A tyrosine sits on a helix of our target, a DUF982 domain-containing protein from Hyphomicrobiales, and the opening loop of a 70-residue minibinder settles around it. We are going to compare variants of that binder, each against the current lead. All the structures and binding effects we discuss are computed, and none is measured.

Here is the target: MDFTPNVWIKDGDFSLREVVSVPDAAEFLEAWPHDRRSPFFYLAENAMQAAINGSIPVEEAREAFETFCTEAGILADEAPKD

And here is our starting binder: MPRMPKFSKDRLRYALRVLAAGPSRFRFPFEYFREFVREQRAKAEAEGDEDAADIDEIEEEVDEVLEELA

Here is the predicted structure of the unmutated complex.
């Protein structure tokens, strides 16, 4: 259930995290603070479960996760430079 | 499964607008959002929140999007 392309997110002021798959995104969502869970959080969480269950394509789950990241202000559009 | 908080009608409308304006209008995100909105309406009704009627309208808008995608 690999994302294509990966989703890069901000994990602090100077850190990026690569989210590479549906299980990876589900793990990130599970750690998200309860008091900051917007409607987009719950849609992304449900999309991850639906992809795991085989109910939706991974591409649709990826878009739901990317939308959550955008609205949470953590989406990075670029991989870190090596 | 009441693990999510109640959201206002304004937050639900915003979420719908973001999903509807997205570059890809996949059917499945709107199907999940419909169920999400149904649960939010039930929460509003249980609390006697007047938002319930507005949330019902949001559900109808989601149904219209799903009909366009059918």
């Amino acid at each position: 259930m690999d994302f294509t392309p990966n989703v890069w997110i901000k994990d602090g002021d100077f850190s990026l995290r690569e989210v590479v798959s549906v299980p990876d995104a589900a793990e990130f969502l599970e750690a998200w603070p309860h008091d900051r869970r917007s409607p987009f959080f719950y849609l992304a969480e449900n999309a991850m479960q639906a992809a795991i269950n085989g109910s939706i394509p991974v591409e649709e789950a990826r878009e739901a996760f990317e939308t959550f990241c955008t609205e949470a202000g953590i989406l990075a559009d670029e991989a870190p430079k090596d | 499964m009441p693990r999510m908080p109640k959201f206002s009608k304004d937050r639900l409308r915003y979420a719908l607008r973001v999903l509807a304006a997205g570059p890809s209008r996949f059917r499945f995100p709107f199907e999940y959002f419909r169920e999400f909105v149904r649960e939010q309406r039930a929460k509003a009704e249980a609390e006697g929140d007047e938002d319930a009627a507005d949330i019902d309208e949001i559900e109808e808008e989601v149904d219209e999007v799903l009909e366009e995608l059918a």

That tyrosine is the target's Y42. With P39, F40 and L43 it forms a hydrophobic patch, while E59, E60, E63 and E71 line an acidic stretch nearby. The binder meets these surfaces with its opening loop, two helices and the loop between them.

## Mutant 1: M1P and R3N

We modify the binder through M1P and R3N, and its predicted affinity rises. Position 1 has no lasting contact with the target either way, and N3 gives up the faint touch R3 makes on the target's Y42. The contacts don't explain the gain, and we can't credit either mutation alone. Both go forward.

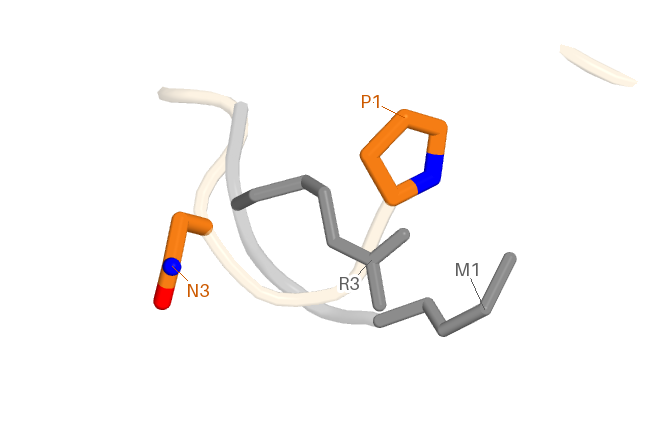
M1P and R3N, with old side chains gray and new ones orange; target residues, blue in the close-ups, are too distant to appear here. Only one of the repeated predictions is pictured each time, with dashes for its possible hydrogen bonds; the text counts only contacts that most of the models share.

## Mutant 2: F7L

Versus the current lead, F7L is predicted to bind far worse. F7, in the opening loop, rests against the target's S38, P39 and Y42. With leucine, the binder has no reliable placement, which suggests that this spot needs the ring's broad, flat surface. We keep F7.

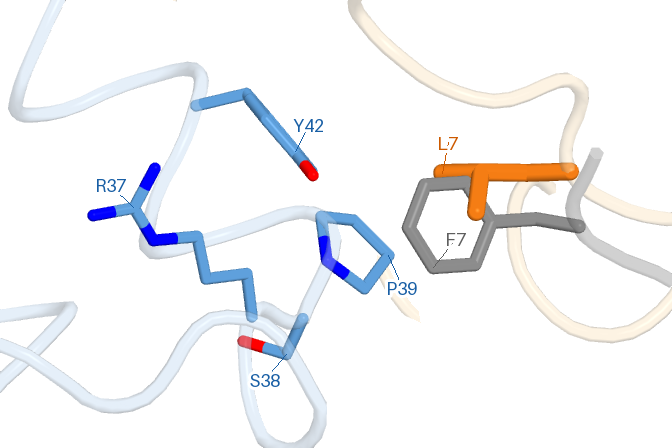
F7L beside the target's R37, S38, P39 and Y42.

## Mutant 3: F26Y

For the F26Y mutant, computed binding strength stays about the same. F26, between the helices, lies along the target's E59, E60 and E63. Tyrosine keeps E60 and E63, while the binder's S24 loses its hydrogen bond to E63. The added hydroxyl seems to offer no net benefit, so F26 stays.

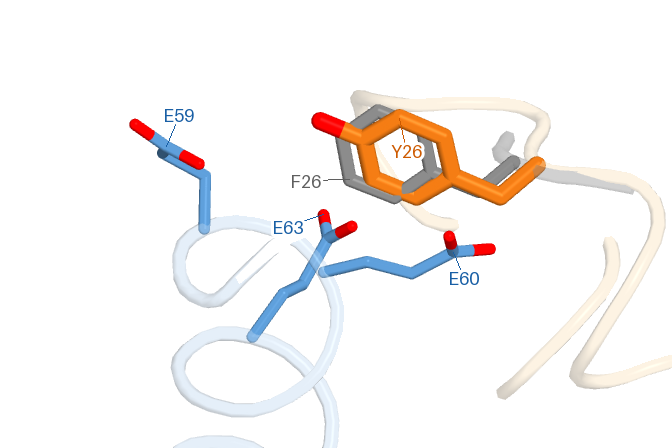
F26Y with the target's E59, E60 and E63.

## Mutant 4: P5W

After P5W, the binder shows a large loss in predicted affinity. P5 sits against the target's Y42, and the tryptophan mutant finds no convincing bound arrangement. Proline restricts the backbone and stacks well on aromatic rings, so we may be losing both the loop's shape and its fit. We keep P5.

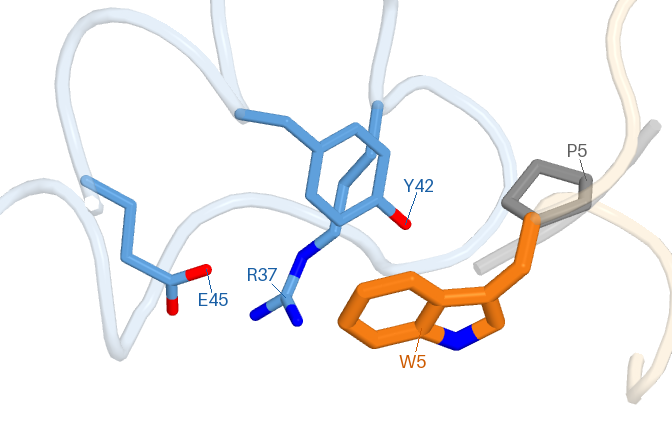
P5W near the target's R37, Y42 and E45.

## Mutant 5: P5L and L19K

Should we make P5L and L19K, recognition of the target is expected to deteriorate sharply. In the current lead, P5 meets the target's Y42, and L19, on the first helix, meets its L43. The mutant cannot be placed with confidence. Losing proline's rigidity or putting a charge against a hydrophobic patch could each be responsible, and we take neither mutation.

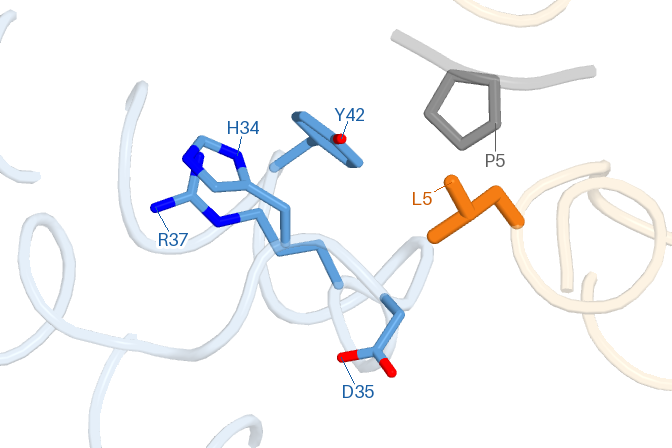
P5L, laid onto the earlier design's pose, near the target's H34, D35, R37 and Y42.

## Mutant 6: L19K and Y32I

We alter the binder through L19K and Y32I, and its modelled affinity falls steeply. Beforehand, L19 touches the target's L43, and Y32, on the second helix, touches L43 and N46. Afterwards we have no trustworthy structure. Sharing L19K with the previous mutant makes the lysine a suspect, though it is never tested alone. We drop both mutations.

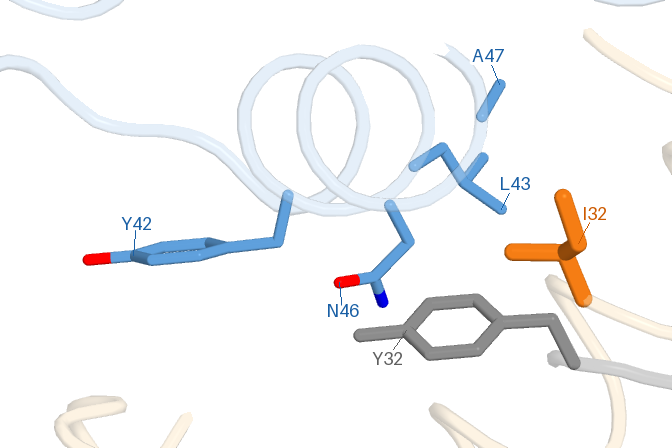
Y32I beside the target's Y42, L43, N46 and A47.

## Mutant 7: F36I

Against the current lead, F36I is predicted to bind better. On the second helix, F36 leans on the target's P39 and Y42, whereas isoleucine contacts L43. The binder's Y32 also picks up Y42, and its F26 lets go of E59. Perhaps the smaller, branched side chain lets this helix seat more comfortably. F36I joins the lead.

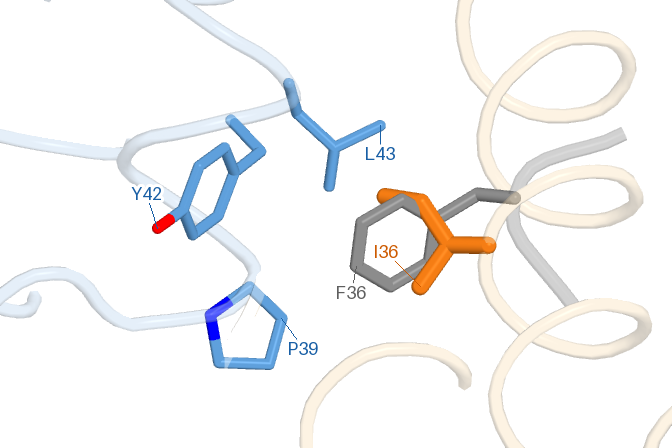
F36I among the target's P39, Y42 and L43.

## Mutant 8: Y32S

For the Y32S mutant, predicted binding strength grows. Y32 spreads over the target's Y42, L43 and N46. Serine trades that packing for a hydrogen bond to N46, and the binder's I36 now reaches Y42. A small hydroxyl plausibly suits the asparagine's amide while leaving its neighbour room. We carry Y32S forward.

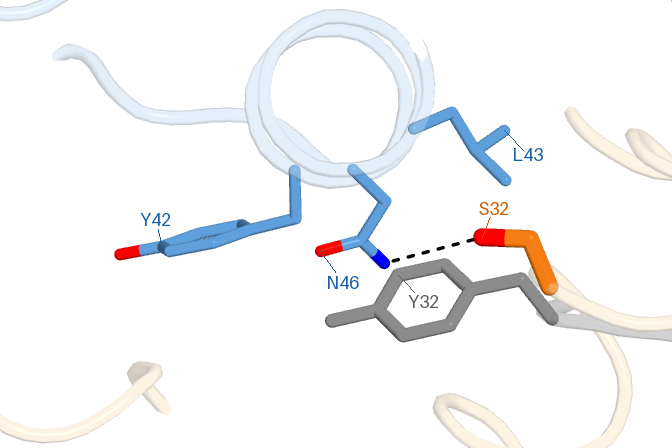
Y32S with the target's Y42, L43 and N46.

## Mutant 9: G22R

After G22R, the binder shows a computed gain in affinity over the current lead. G22, in the connecting loop, has no stable contact with the target. Arginine lies against the target's E63, forms a salt bridge with it, and hydrogen-bonds to T67. Its length and positive charge probably let it exploit an acidic surface that glycine cannot reach. We adopt G22R.

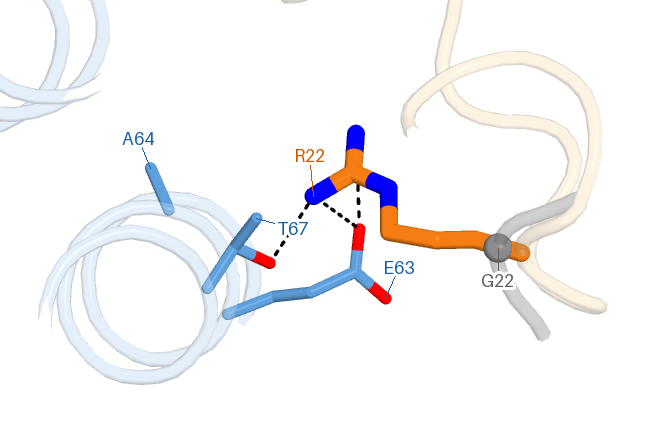
G22R beside the target's E63, A64 and T67.

## Mutant 10: F26K

Should we make F26K, recognition is predicted to continue much as before. In the current lead, F26 again spans the target's E59, E60 and E63. Lysine keeps only E60, and the binder's S24 loses its hydrogen bond to E63. You might expect a positive charge to help here, but no salt bridge appears. The lead is unchanged.

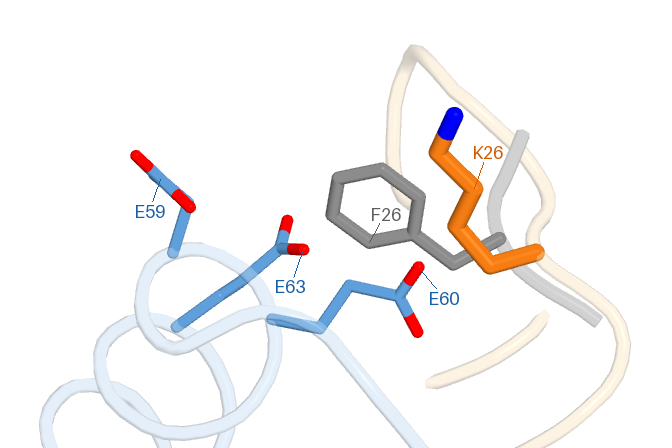
F26K facing the target's E59, E60 and E63.

## Mutant 11: F28V

We change the binder through F28V, and its predicted affinity falls. F28, on the second helix, covers the target's N46, A47, A50 and I56, while valine reaches only I56. Small alanines leave space for a large side chain to lie across a helix, and valine seems too short to fill it. We keep F28.

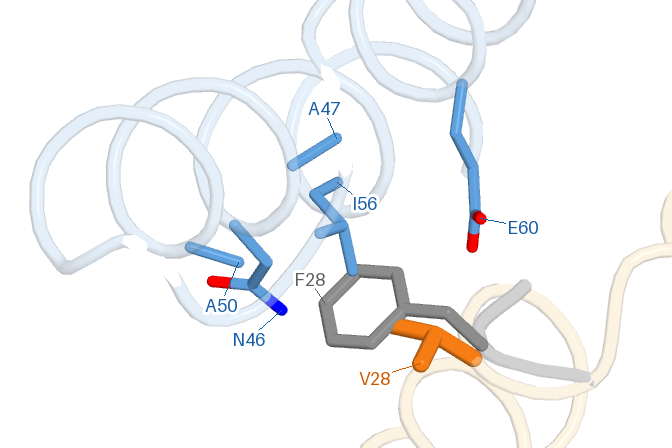
F28V with the target's N46, A47, A50, I56 and E60.

## Mutant 12: F33L

Versus the current lead, F33L is expected to bind about equally well. F33, also on the second helix, presses on the target's L43, and leucine only grazes it. That contact may matter little because the binder's L19 and I36 also cover L43. With nothing gained, F33 remains.

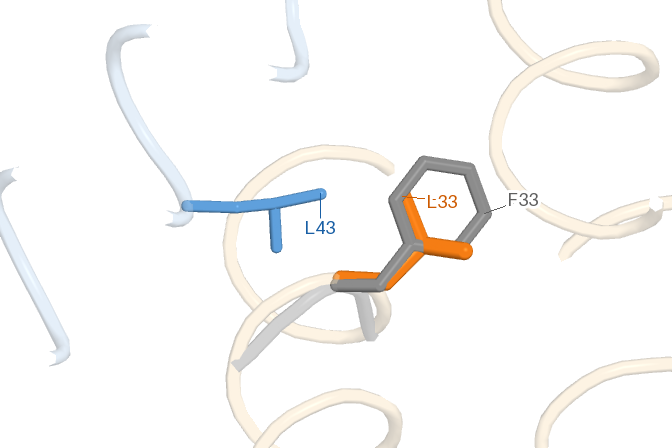
F33L next to the target's L43.

## Mutant 13: F26N

For the F26N mutant, modelled binding strength persists at about the same level. Asparagine holds on to the target's E60 and gives up E59 and E63. Aromatic, charged and small polar replacements all fare alike, so the binder's position 26 appears tolerant. We leave it as phenylalanine.

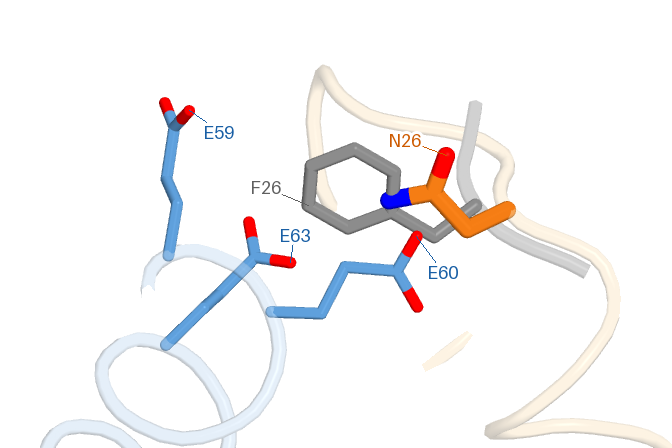
F26N alongside the target's E59, E60 and E63.

## Mutant 14: V18L

After V18L, the binder shows a predicted loss in affinity relative to the current lead. V18, on the first helix, rests on the target's F40. Leucine keeps F40 and adds E71, and the binder's L19 now touches F40 too. Notice that extra contact needn't mean a better fit: the longer side chain may crowd this spot. We keep V18.

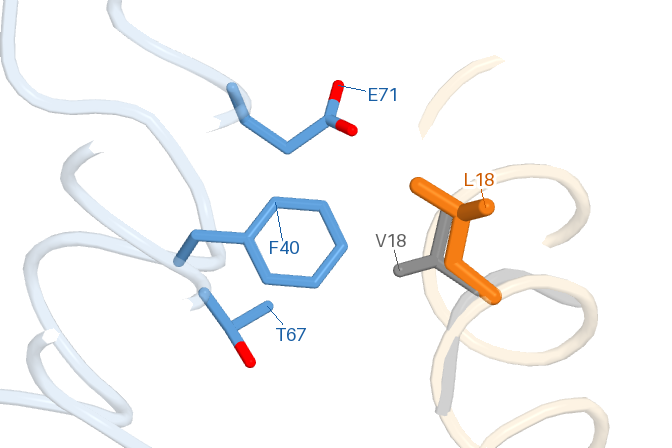
V18L near the target's F40, T67 and E71.

## Mutant 15: M4A and A15L

Should we make M4A and A15L, predicted recognition deteriorates greatly. The binder's position 4 touches the target's Y42 with either side chain. On the first helix, A15 nestles against the target's P39 and F40, and leucine extends to L43 as well. Meanwhile, the binder's F7 loses the target's R37. Leucine may wedge the surfaces apart, or alanine may cover Y42 less well, and we can't separate the two. Neither goes forward.

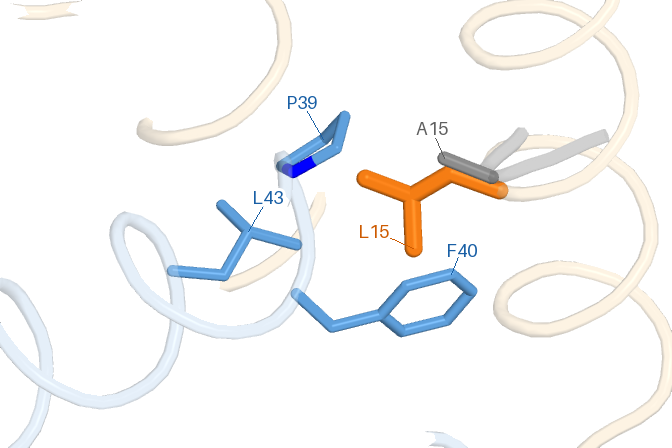
A15L against the target's P39, F40 and L43.

## Mutant 16: P2N and L19F

We modify the binder through P2N and L19F, and its computed affinity drops a long way. P2 has no settled contact, and asparagine merely brushes the target's Y42. At position 19, contact widens from the target's L43 to include F40, A64 and T67. The ring may be too bulky, although losing proline could also loosen the opening loop. The lead stands.

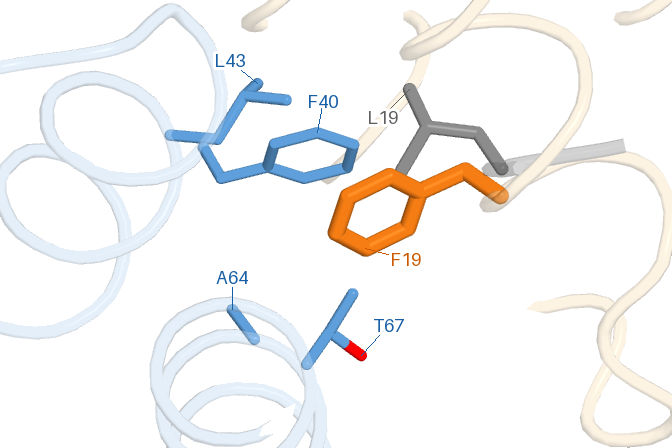
L19F among the target's F40, L43, A64 and T67.

## Mutant 17: F28L

Compared with the current lead, F28L is predicted to bind worse. Leucine retains the target's A47 and I56 but misses N46 and A50. As with valine, being hydrophobic seems insufficient without the ring's breadth. F28 stays.

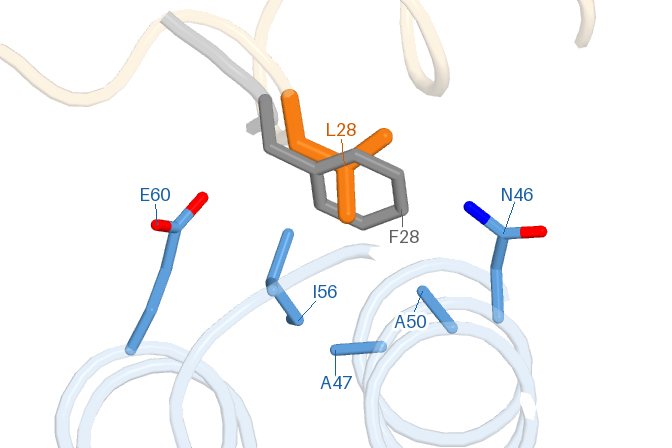
F28L with the target's N46, A47, A50, I56 and E60.

## What this target wants

Our best design carries M1P, R3N, G22R, Y32S and F36I. It is predicted to bind far better than the start, and its interface is modelled with confidence.

Here is its sequence: PPNMPKFSKDRLRYALRVLAARPSRFRFPFESFREIVREQRAKAEAEGDEDAADIDEIEEEVDEVLEELA

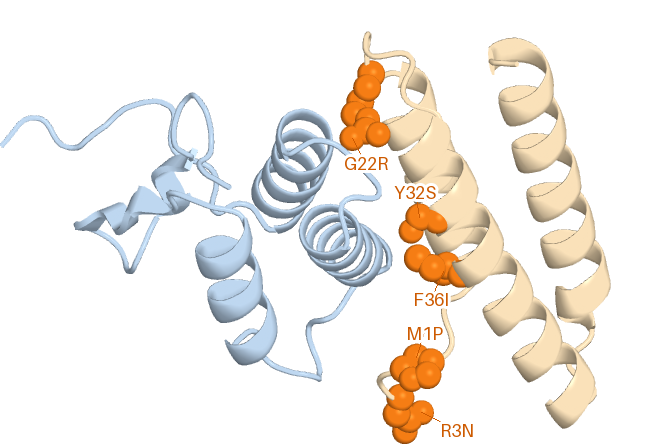
The whole final complex, with the target pale blue, the binder pale orange and the side chains that differ from the start as orange spheres.

So what do the predictions favor? Around the target's Y42, they favor a binder loop with proline at 5 and phenylalanine at 7. Over the target's F40 and L43, they favor compact hydrophobic side chains: valine at 18 and, less certainly because the mutations come in pairs, alanine at 15 and leucine at 19. The binder's Y14, never varied, also rests on F40 and hydrogen-bonds to the target's E71.

On the second helix, they favor a broad ring at 28, a small hydrogen-bonding residue at 32 and isoleucine at 36. In the connecting loop, they favor arginine at 22, reaching the target's E63 and T67. Positions 26 and 33 tolerate the replacements tried. The predictions argue against shrinking the rings at 7 and 28, replacing P5, enlarging V18 and, more tentatively, adding bulk at 15 or bulk or charge at 19.